Target, a metal dependent phosphohydrolase from Methylobacterium: MMTSADAKAFARVQHAGQADRAGAPYIEHLERVAAAAEMRARHAQQAGLDLDPEAVAQAAWLHDVIEDTGTTADDLRRLGYATPVIEMVELLTKPPGHQTYEERIATIIDSGNLGAILIKLSDNEDNNDPVRGLPEGSERLTAQYTASMVRLHRAAAALGYSGP

Starting binder, a 122-residue nanobody (VHH): EVQLVESGGGVVQPGGSLRLSCAASGFTSSIDILYWYRQAAGIERELIASITSDGDTFYVDSVKGRFTISRDNSENTMYLQMNSLRAEDTGLYYCAARLPGSIRGLGGNDYWGQGTLVTVSS

The site was a largely helical surface built from two stretches of the target, Met1 to Ala16 and Asp68 to Tyr81. Numbering ran sequentially along each chain, not by an antibody scheme. All structures and effects on binding were predictions from modelled interfaces, and none was measured.

In the starting model, binder Phe58 in CDR2 and Leu106 in CDR3 shared a hydrophobic patch at target Phe10 and Leu79. Binder Ile33 and Thr52 lay against target Val13, and binder Tyr35 hydrogen-bonded to target Gln14. Salt bridges joined binder Glu44, Asp56 and Lys64 to target Arg78, Arg12 and Asp6, respectively. This design was the first reference, meaning the best design so far, on which each new set of binder substitutions was made and judged.

Step 1 changed Asp56 to Gln and Gly105 to Gln, for a large predicted loss. Asp56 in CDR2 had paired with target Arg12, while Gly105 in CDR3 had only grazed target Gly70 and Asp75. The variant could not be placed reliably on the target. Removing the charge and adding bulk at a glycine were both plausible causes, and the step did not separate them.

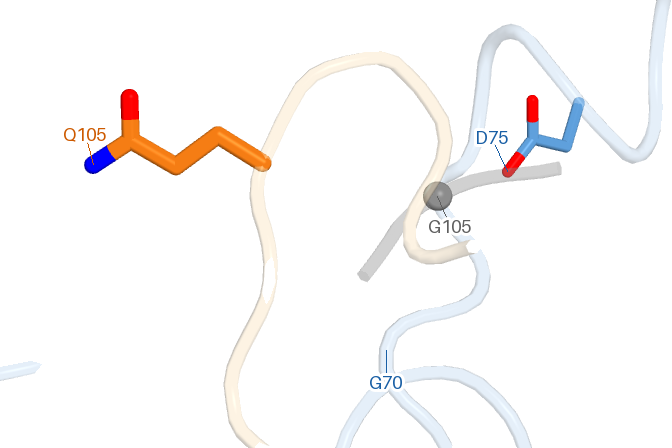
Gly105 to Gln on the earlier pose, with the old residue in gray, the new side chain in orange, and target Gly70 and Asp75 in blue. Only one of the repeated predictions is pictured each time, with dashes for its possible hydrogen bonds; the text counts only contacts that most of the models share.

Step 2, Arg98 to Ser, was strongly disfavored by the calculation. This CDR3 arginine had made only slight contact with target Gln14 and Thr69, yet no dependable pose emerged without it. Those contacts did not explain so large an effect. The long side chain may have helped support the loop.

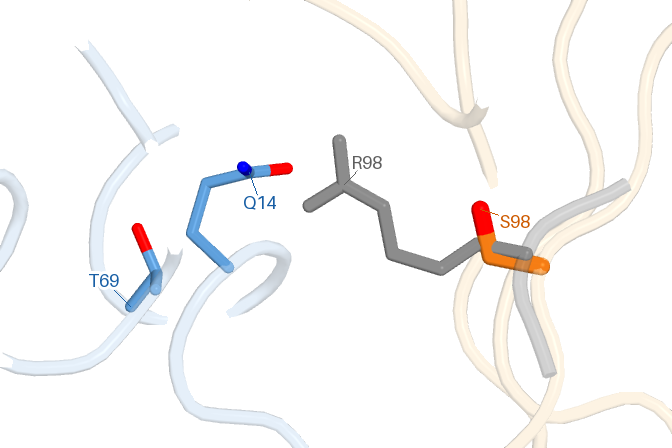
Arg98 to Ser on the earlier pose, near target Gln14 and Thr69.

Step 3 combined Thr52 to Met with Leu106 to Arg and gave a large predicted loss. Thr52 had rested on target Val13 and Ala16, and Leu106 on target Phe10, Asp75 and Leu79. The new arrangement was too uncertain to read. Methionine may have been too long for its space, and arginine would have brought a charge to a mostly nonpolar patch.

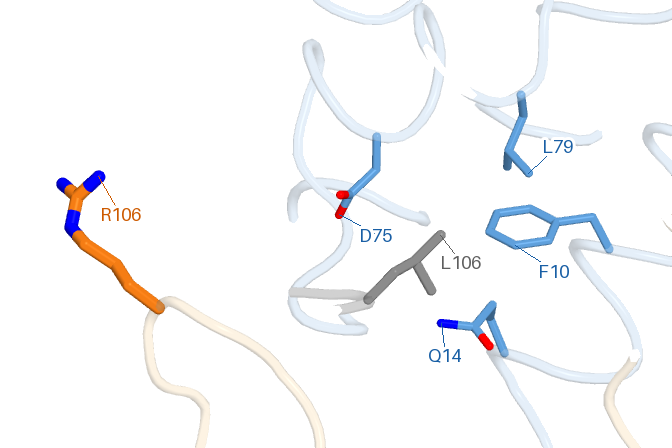
Leu106 to Arg on the earlier pose, among target Phe10, Gln14, Asp75 and Leu79.

Step 4 took Phe58 to Tyr, which the calculation strongly disfavored. The phenyl ring had nestled among target Met2, Ala9, Phe10 and Leu79, whereas the tyrosine variant had no reliable placement. A single hydroxyl was the only difference. This suggested a snug, nonpolar pocket that lacked either room or a hydrogen-bond partner for it.

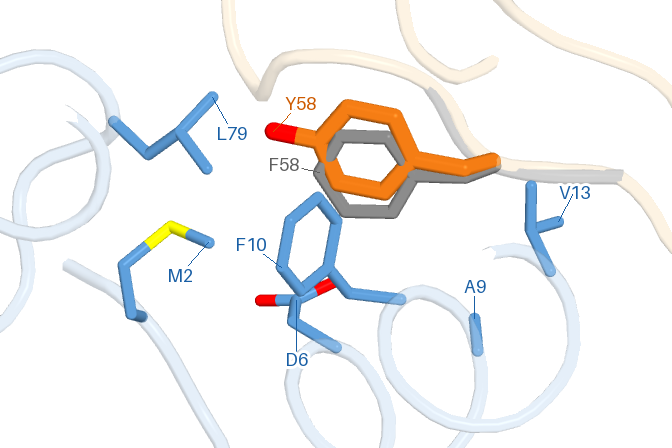
Phe58 to Tyr on the earlier pose, with target Met2, Ala9, Phe10 and Leu79.

In step 5, Ser50 to Met and Phe58 to Met brought a large predicted loss. Ser50 in CDR2 had just reached target Val13, and Phe58 had filled its pocket. No trustworthy model of the new contacts was obtained. A flexible methionine may have been a poor substitute for the flat ring despite being hydrophobic, though crowding at position 50 could also have been responsible.

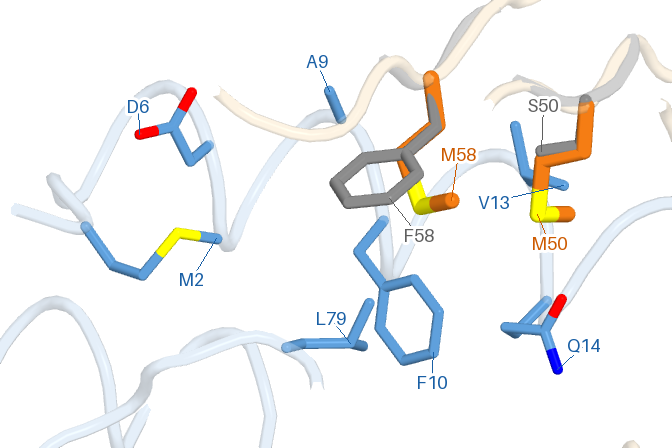
Phe58 to Met and Ser50 to Met on the earlier pose, near target Ala9, Phe10, Val13 and Leu79.

Step 6, Thr52 to Ser, was favored by the calculation. Losing the methyl group reduced this residue's packing on target Val13 and Ala16 to a light touch, but binder Ile33 in CDR1 gained contact with target Gln14. The smaller side chain may have let the neighboring loop settle closer. Ser52 was carried into the new reference.

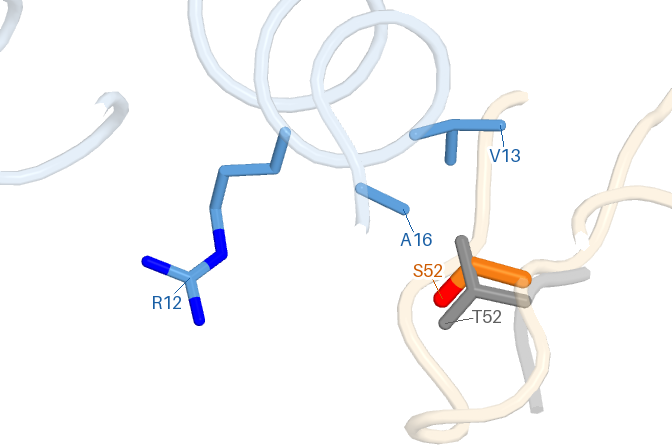
Thr52 to Ser beside target Arg12, Val13 and Ala16.

Step 7 changed Ile103 to Thr and Arg104 to Tyr, and the predicted loss was large. Both CDR3 residues had skimmed target Thr69 and Gly70, with Ile103 also near target Asp68. The variant's position on the target was uncertain, and such light contacts offered little explanation. Losing a positive charge near an acidic stretch of the target was one possibility.

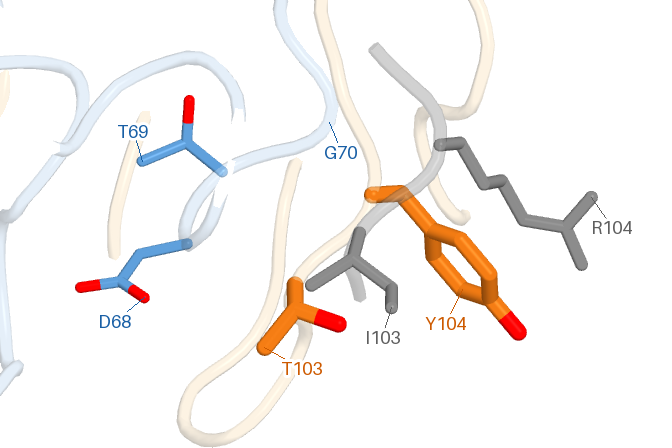
Ile103 to Thr and Arg104 to Tyr, with target Asp68, Thr69 and Gly70.

Step 8 paired Asp32 to Asn with Ile103 to Thr, for a predicted gain. Asn32 in CDR1 brushed target Ala16 as the aspartate had, and Thr103 kept only a light contact with target Gly70. The contacts did not account for the gain, and neither substitution could be credited alone. Both entered the reference. Since Thr103 was tolerated here, Tyr104 became the likelier cause of the loss in step 7.

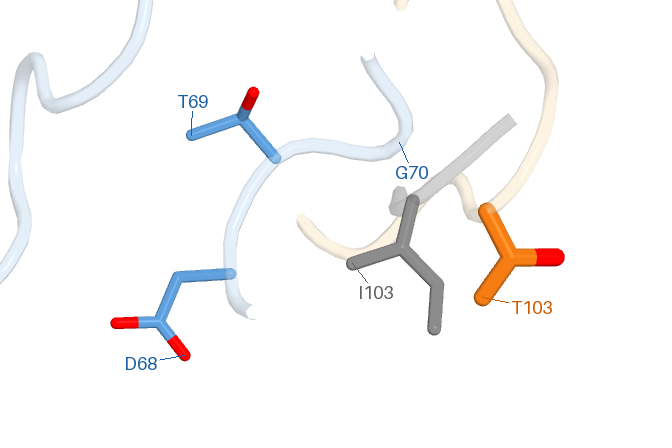
Ile103 to Thr next to target Asp68, Thr69 and Gly70.

Step 9, Ser52 to Leu with Thr57 to Ser, was heavily disfavored by the calculation. Ser52 had sat at the edge of target Val13 and Ala16, and Thr57 at the edge of target Ala9 and Val13. The variant yielded no credible pose. Together with steps 3 and 6, this suggested limited room at position 52, although both larger residues had been tested alongside a second substitution.

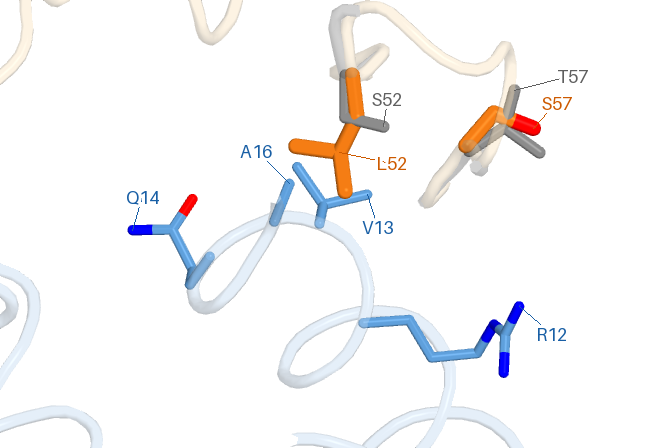
Ser52 to Leu and Thr57 to Ser on the earlier pose, near target Arg12, Val13, Gln14 and Ala16.

In step 10, Thr103 to Arg and Leu106 to Ile produced a predicted loss. Arg103 made more contact than the threonine had, lying against target Asp68 and hydrogen-bonding to the backbone of target Glu67 and Asp68. Ile106 still met target Phe10 and Asp75, but lacked the leucine's contact with target Leu79 and its backbone hydrogen bond to Asp75. Branching nearer the backbone may have spoiled the fit by more than the new polar contacts could repay.

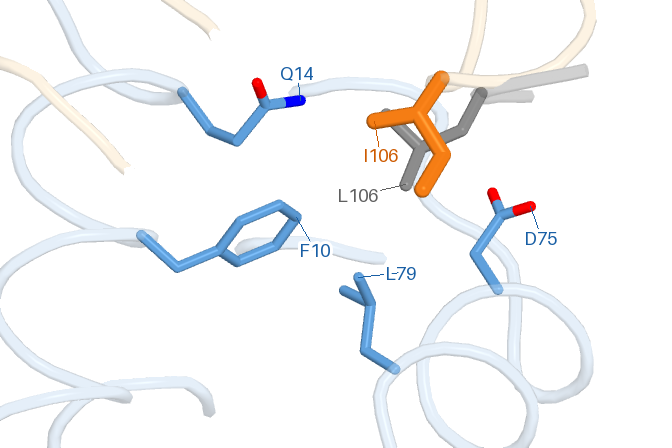
Leu106 to Ile among target Phe10, Gln14, Asp75 and Leu79.

Step 11 took Phe58 to Arg and Ser102 to Asp, a pair the calculation strongly disfavored. Phe58 had been seated on target Ala9, Phe10 and Leu79, while Ser102 had no persistent partner. The variant could not be positioned with confidence. A charge in the nonpolar pocket seemed the likelier cause, in line with the other losses at position 58, but Asp102 was not ruled out.

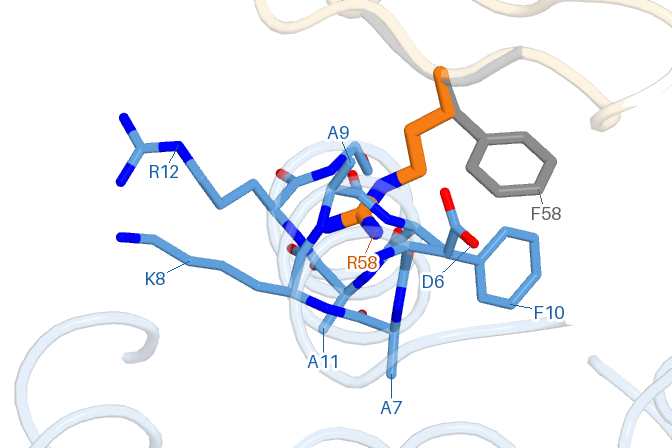
Phe58 to Arg on the earlier pose, along target Asp6 to Val13.

Step 12 changed Ser102 to Ala and Arg104 to Tyr, with a large predicted loss. Position 102 stayed out of steady contact, and Tyr104 grazed target Asp68 instead of Thr69 and Gly70. The whole binder shifted. Its Leu47 moved from target Leu79 to Phe10, and its Ser50 gained a hydrogen bond to target Gln14. However, binder Asp61 and Gly105 lost their hydrogen bonds to the backbone of target Met1 and Gly70, and binder Glu44 approached the like charge of target Asp74. Tyr104 had now appeared in two large losses, suggesting that the arginine helped maintain the pose.

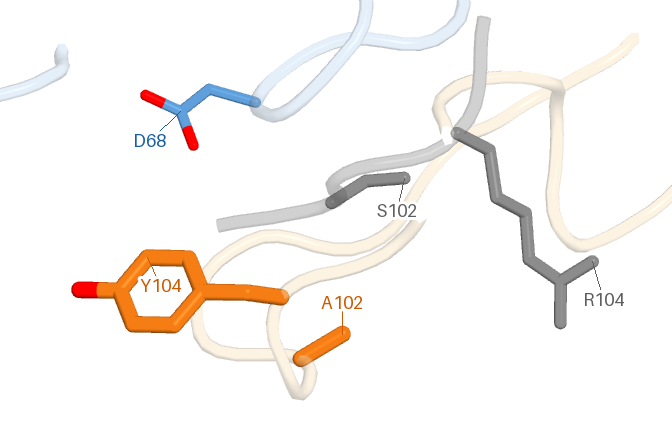
Arg104 to Tyr and Ser102 to Ala with target Asp68, the old binder overlaid on the new pose.

In step 13, Gly105 to Pro and Gly107 to Leu brought a predicted gain. Pro105 exchanged the glycine's backbone hydrogen bond with target Gly70 for packing against target Thr72. Leu107 had no lasting contact, where the glycine had brushed target Asp75. Nearby, binder Thr103 came to rest on target Thr69 and binder Arg104 formed a main-chain hydrogen bond with it, while binder Leu47 left target Leu79. Replacing two flexible glycines may have steadied CDR3 in a shape that matched the target loop. Both substitutions joined the reference, their separate contributions unknown.

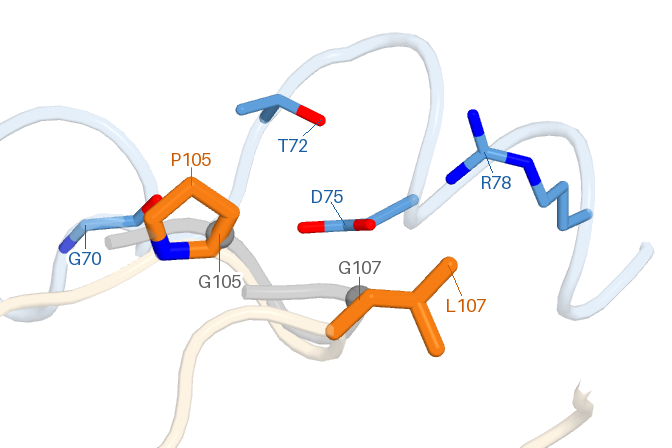
Gly105 to Pro and Gly107 to Leu, with target Gly70, Thr72, Asp75 and Arg78.

Step 14, Asn32 to Trp with Ile33 to Thr, was strongly disfavored by the calculation. In the current reference, Asn32 hydrogen-bonded to the backbone of target Ala16, and Ile33 covered target Val13 and Gln14. Trp32 found no steady partner, and Thr33 scarcely reached Val13. CDR1 thus gave up both a polar contact and nonpolar packing, either of which could have mattered.

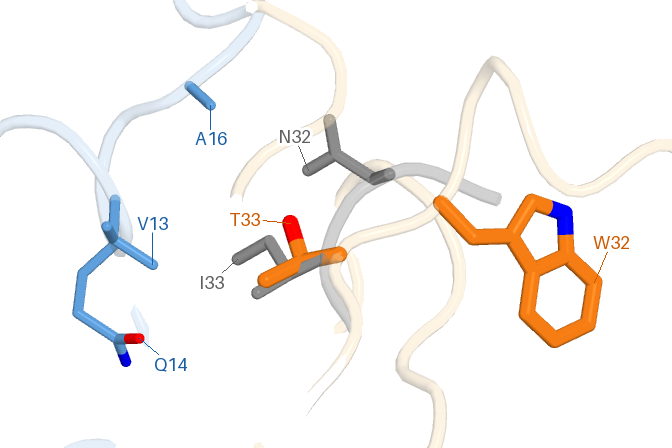
Asn32 to Trp and Ile33 to Thr near target Val13, Gln14 and Ala16.

Step 15 combined Thr57 to Ile with Leu106 to Arg, and a large predicted loss followed. Ile57 kept the same faint contacts with target Ala9 and Val13. Arg106 abandoned the leucine's place on target Phe10, Asp75 and Leu79, making only a main-chain hydrogen bond with target Gly70. Binder residues 103 to 105 also lost their hold on target Thr69 and Thr72. New contacts from binder Asp56 to target Val13 and from binder Phe58 to target Met2 did not compensate. As in step 3, arginine appeared ill-suited to this patch, even with an aspartate nearby.

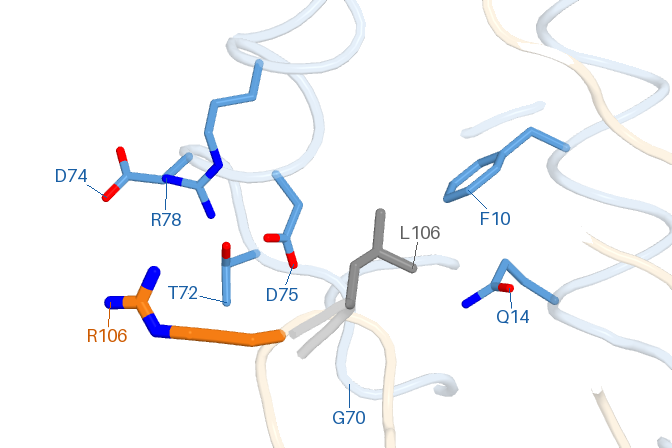
Leu106 to Arg, with target Phe10, Gly70, Thr72 and Asp75.

Step 16 returned Thr103 to Ile and Pro105 to Gly, for a predicted loss. Ile103 lay on target Thr69 as the threonine had. Gly105 recovered its backbone hydrogen bond with target Gly70 but gave up the contact with target Thr72, and binder Phe58 gained contact with target Met2. The result was consistent with a benefit from proline's packing and rigidity, though position 103 may have contributed. The reference was unchanged.

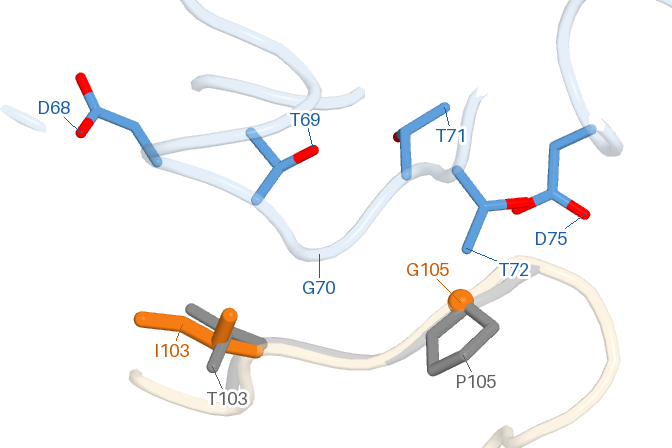
Pro105 to Gly and Thr103 to Ile along target Asp68 to Thr72 and Asp75.

The best design overall came from step 13 and was strongly favored over the start by the calculation. It carried Asp32 to Asn, Thr52 to Ser, Ile103 to Thr, Gly105 to Pro and Gly107 to Leu.

Final binder: EVQLVESGGGVVQPGGSLRLSCAASGFTSSINILYWYRQAAGIERELIASISSDGDTFYVDSVKGRFTISRDNSENTMYLQMNSLRAEDTGLYYCAARLPGSTRPLLGNDYWGQGTLVTVSS

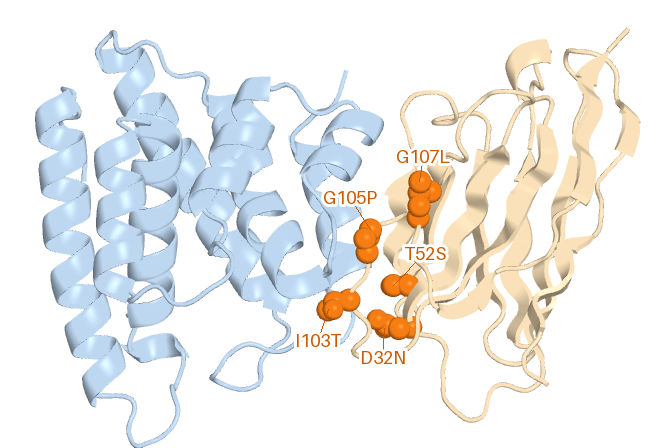
The final complex, with the target in pale blue, the binder in pale orange, and side chains that differ from the start as orange spheres.

The predictions favored a binder that covered target Phe10 and Leu79 with closely fitting nonpolar side chains, phenylalanine at 58 and leucine at 106. Along target Val13 to Ala16, they favored a hydrophobic Ile33, a small Ser52 and an Asn32 able to hydrogen-bond to the backbone. Against target Thr69 to Thr72, the preferred CDR3 kept Arg98 and Arg104 and carried Thr103 and Pro105, the latter introduced together with Leu107. The binder's Tyr35 hydrogen bond and its salt bridges from Glu44, Asp56 and Lys64 persisted, though none was tested alone.

On the binder, the predictions argued most directly against adding a hydroxyl to Phe58 or shortening Arg98 to serine. Paired substitutions also pointed away from methionine or arginine at 58, arginine or isoleucine at 106, bulky residues at 52, tyrosine at 104, and weakening the CDR1 contacts at 32 and 33. The predicted gains all came from adjusting the loops around the two hydrophobic anchors while leaving the anchors themselves intact.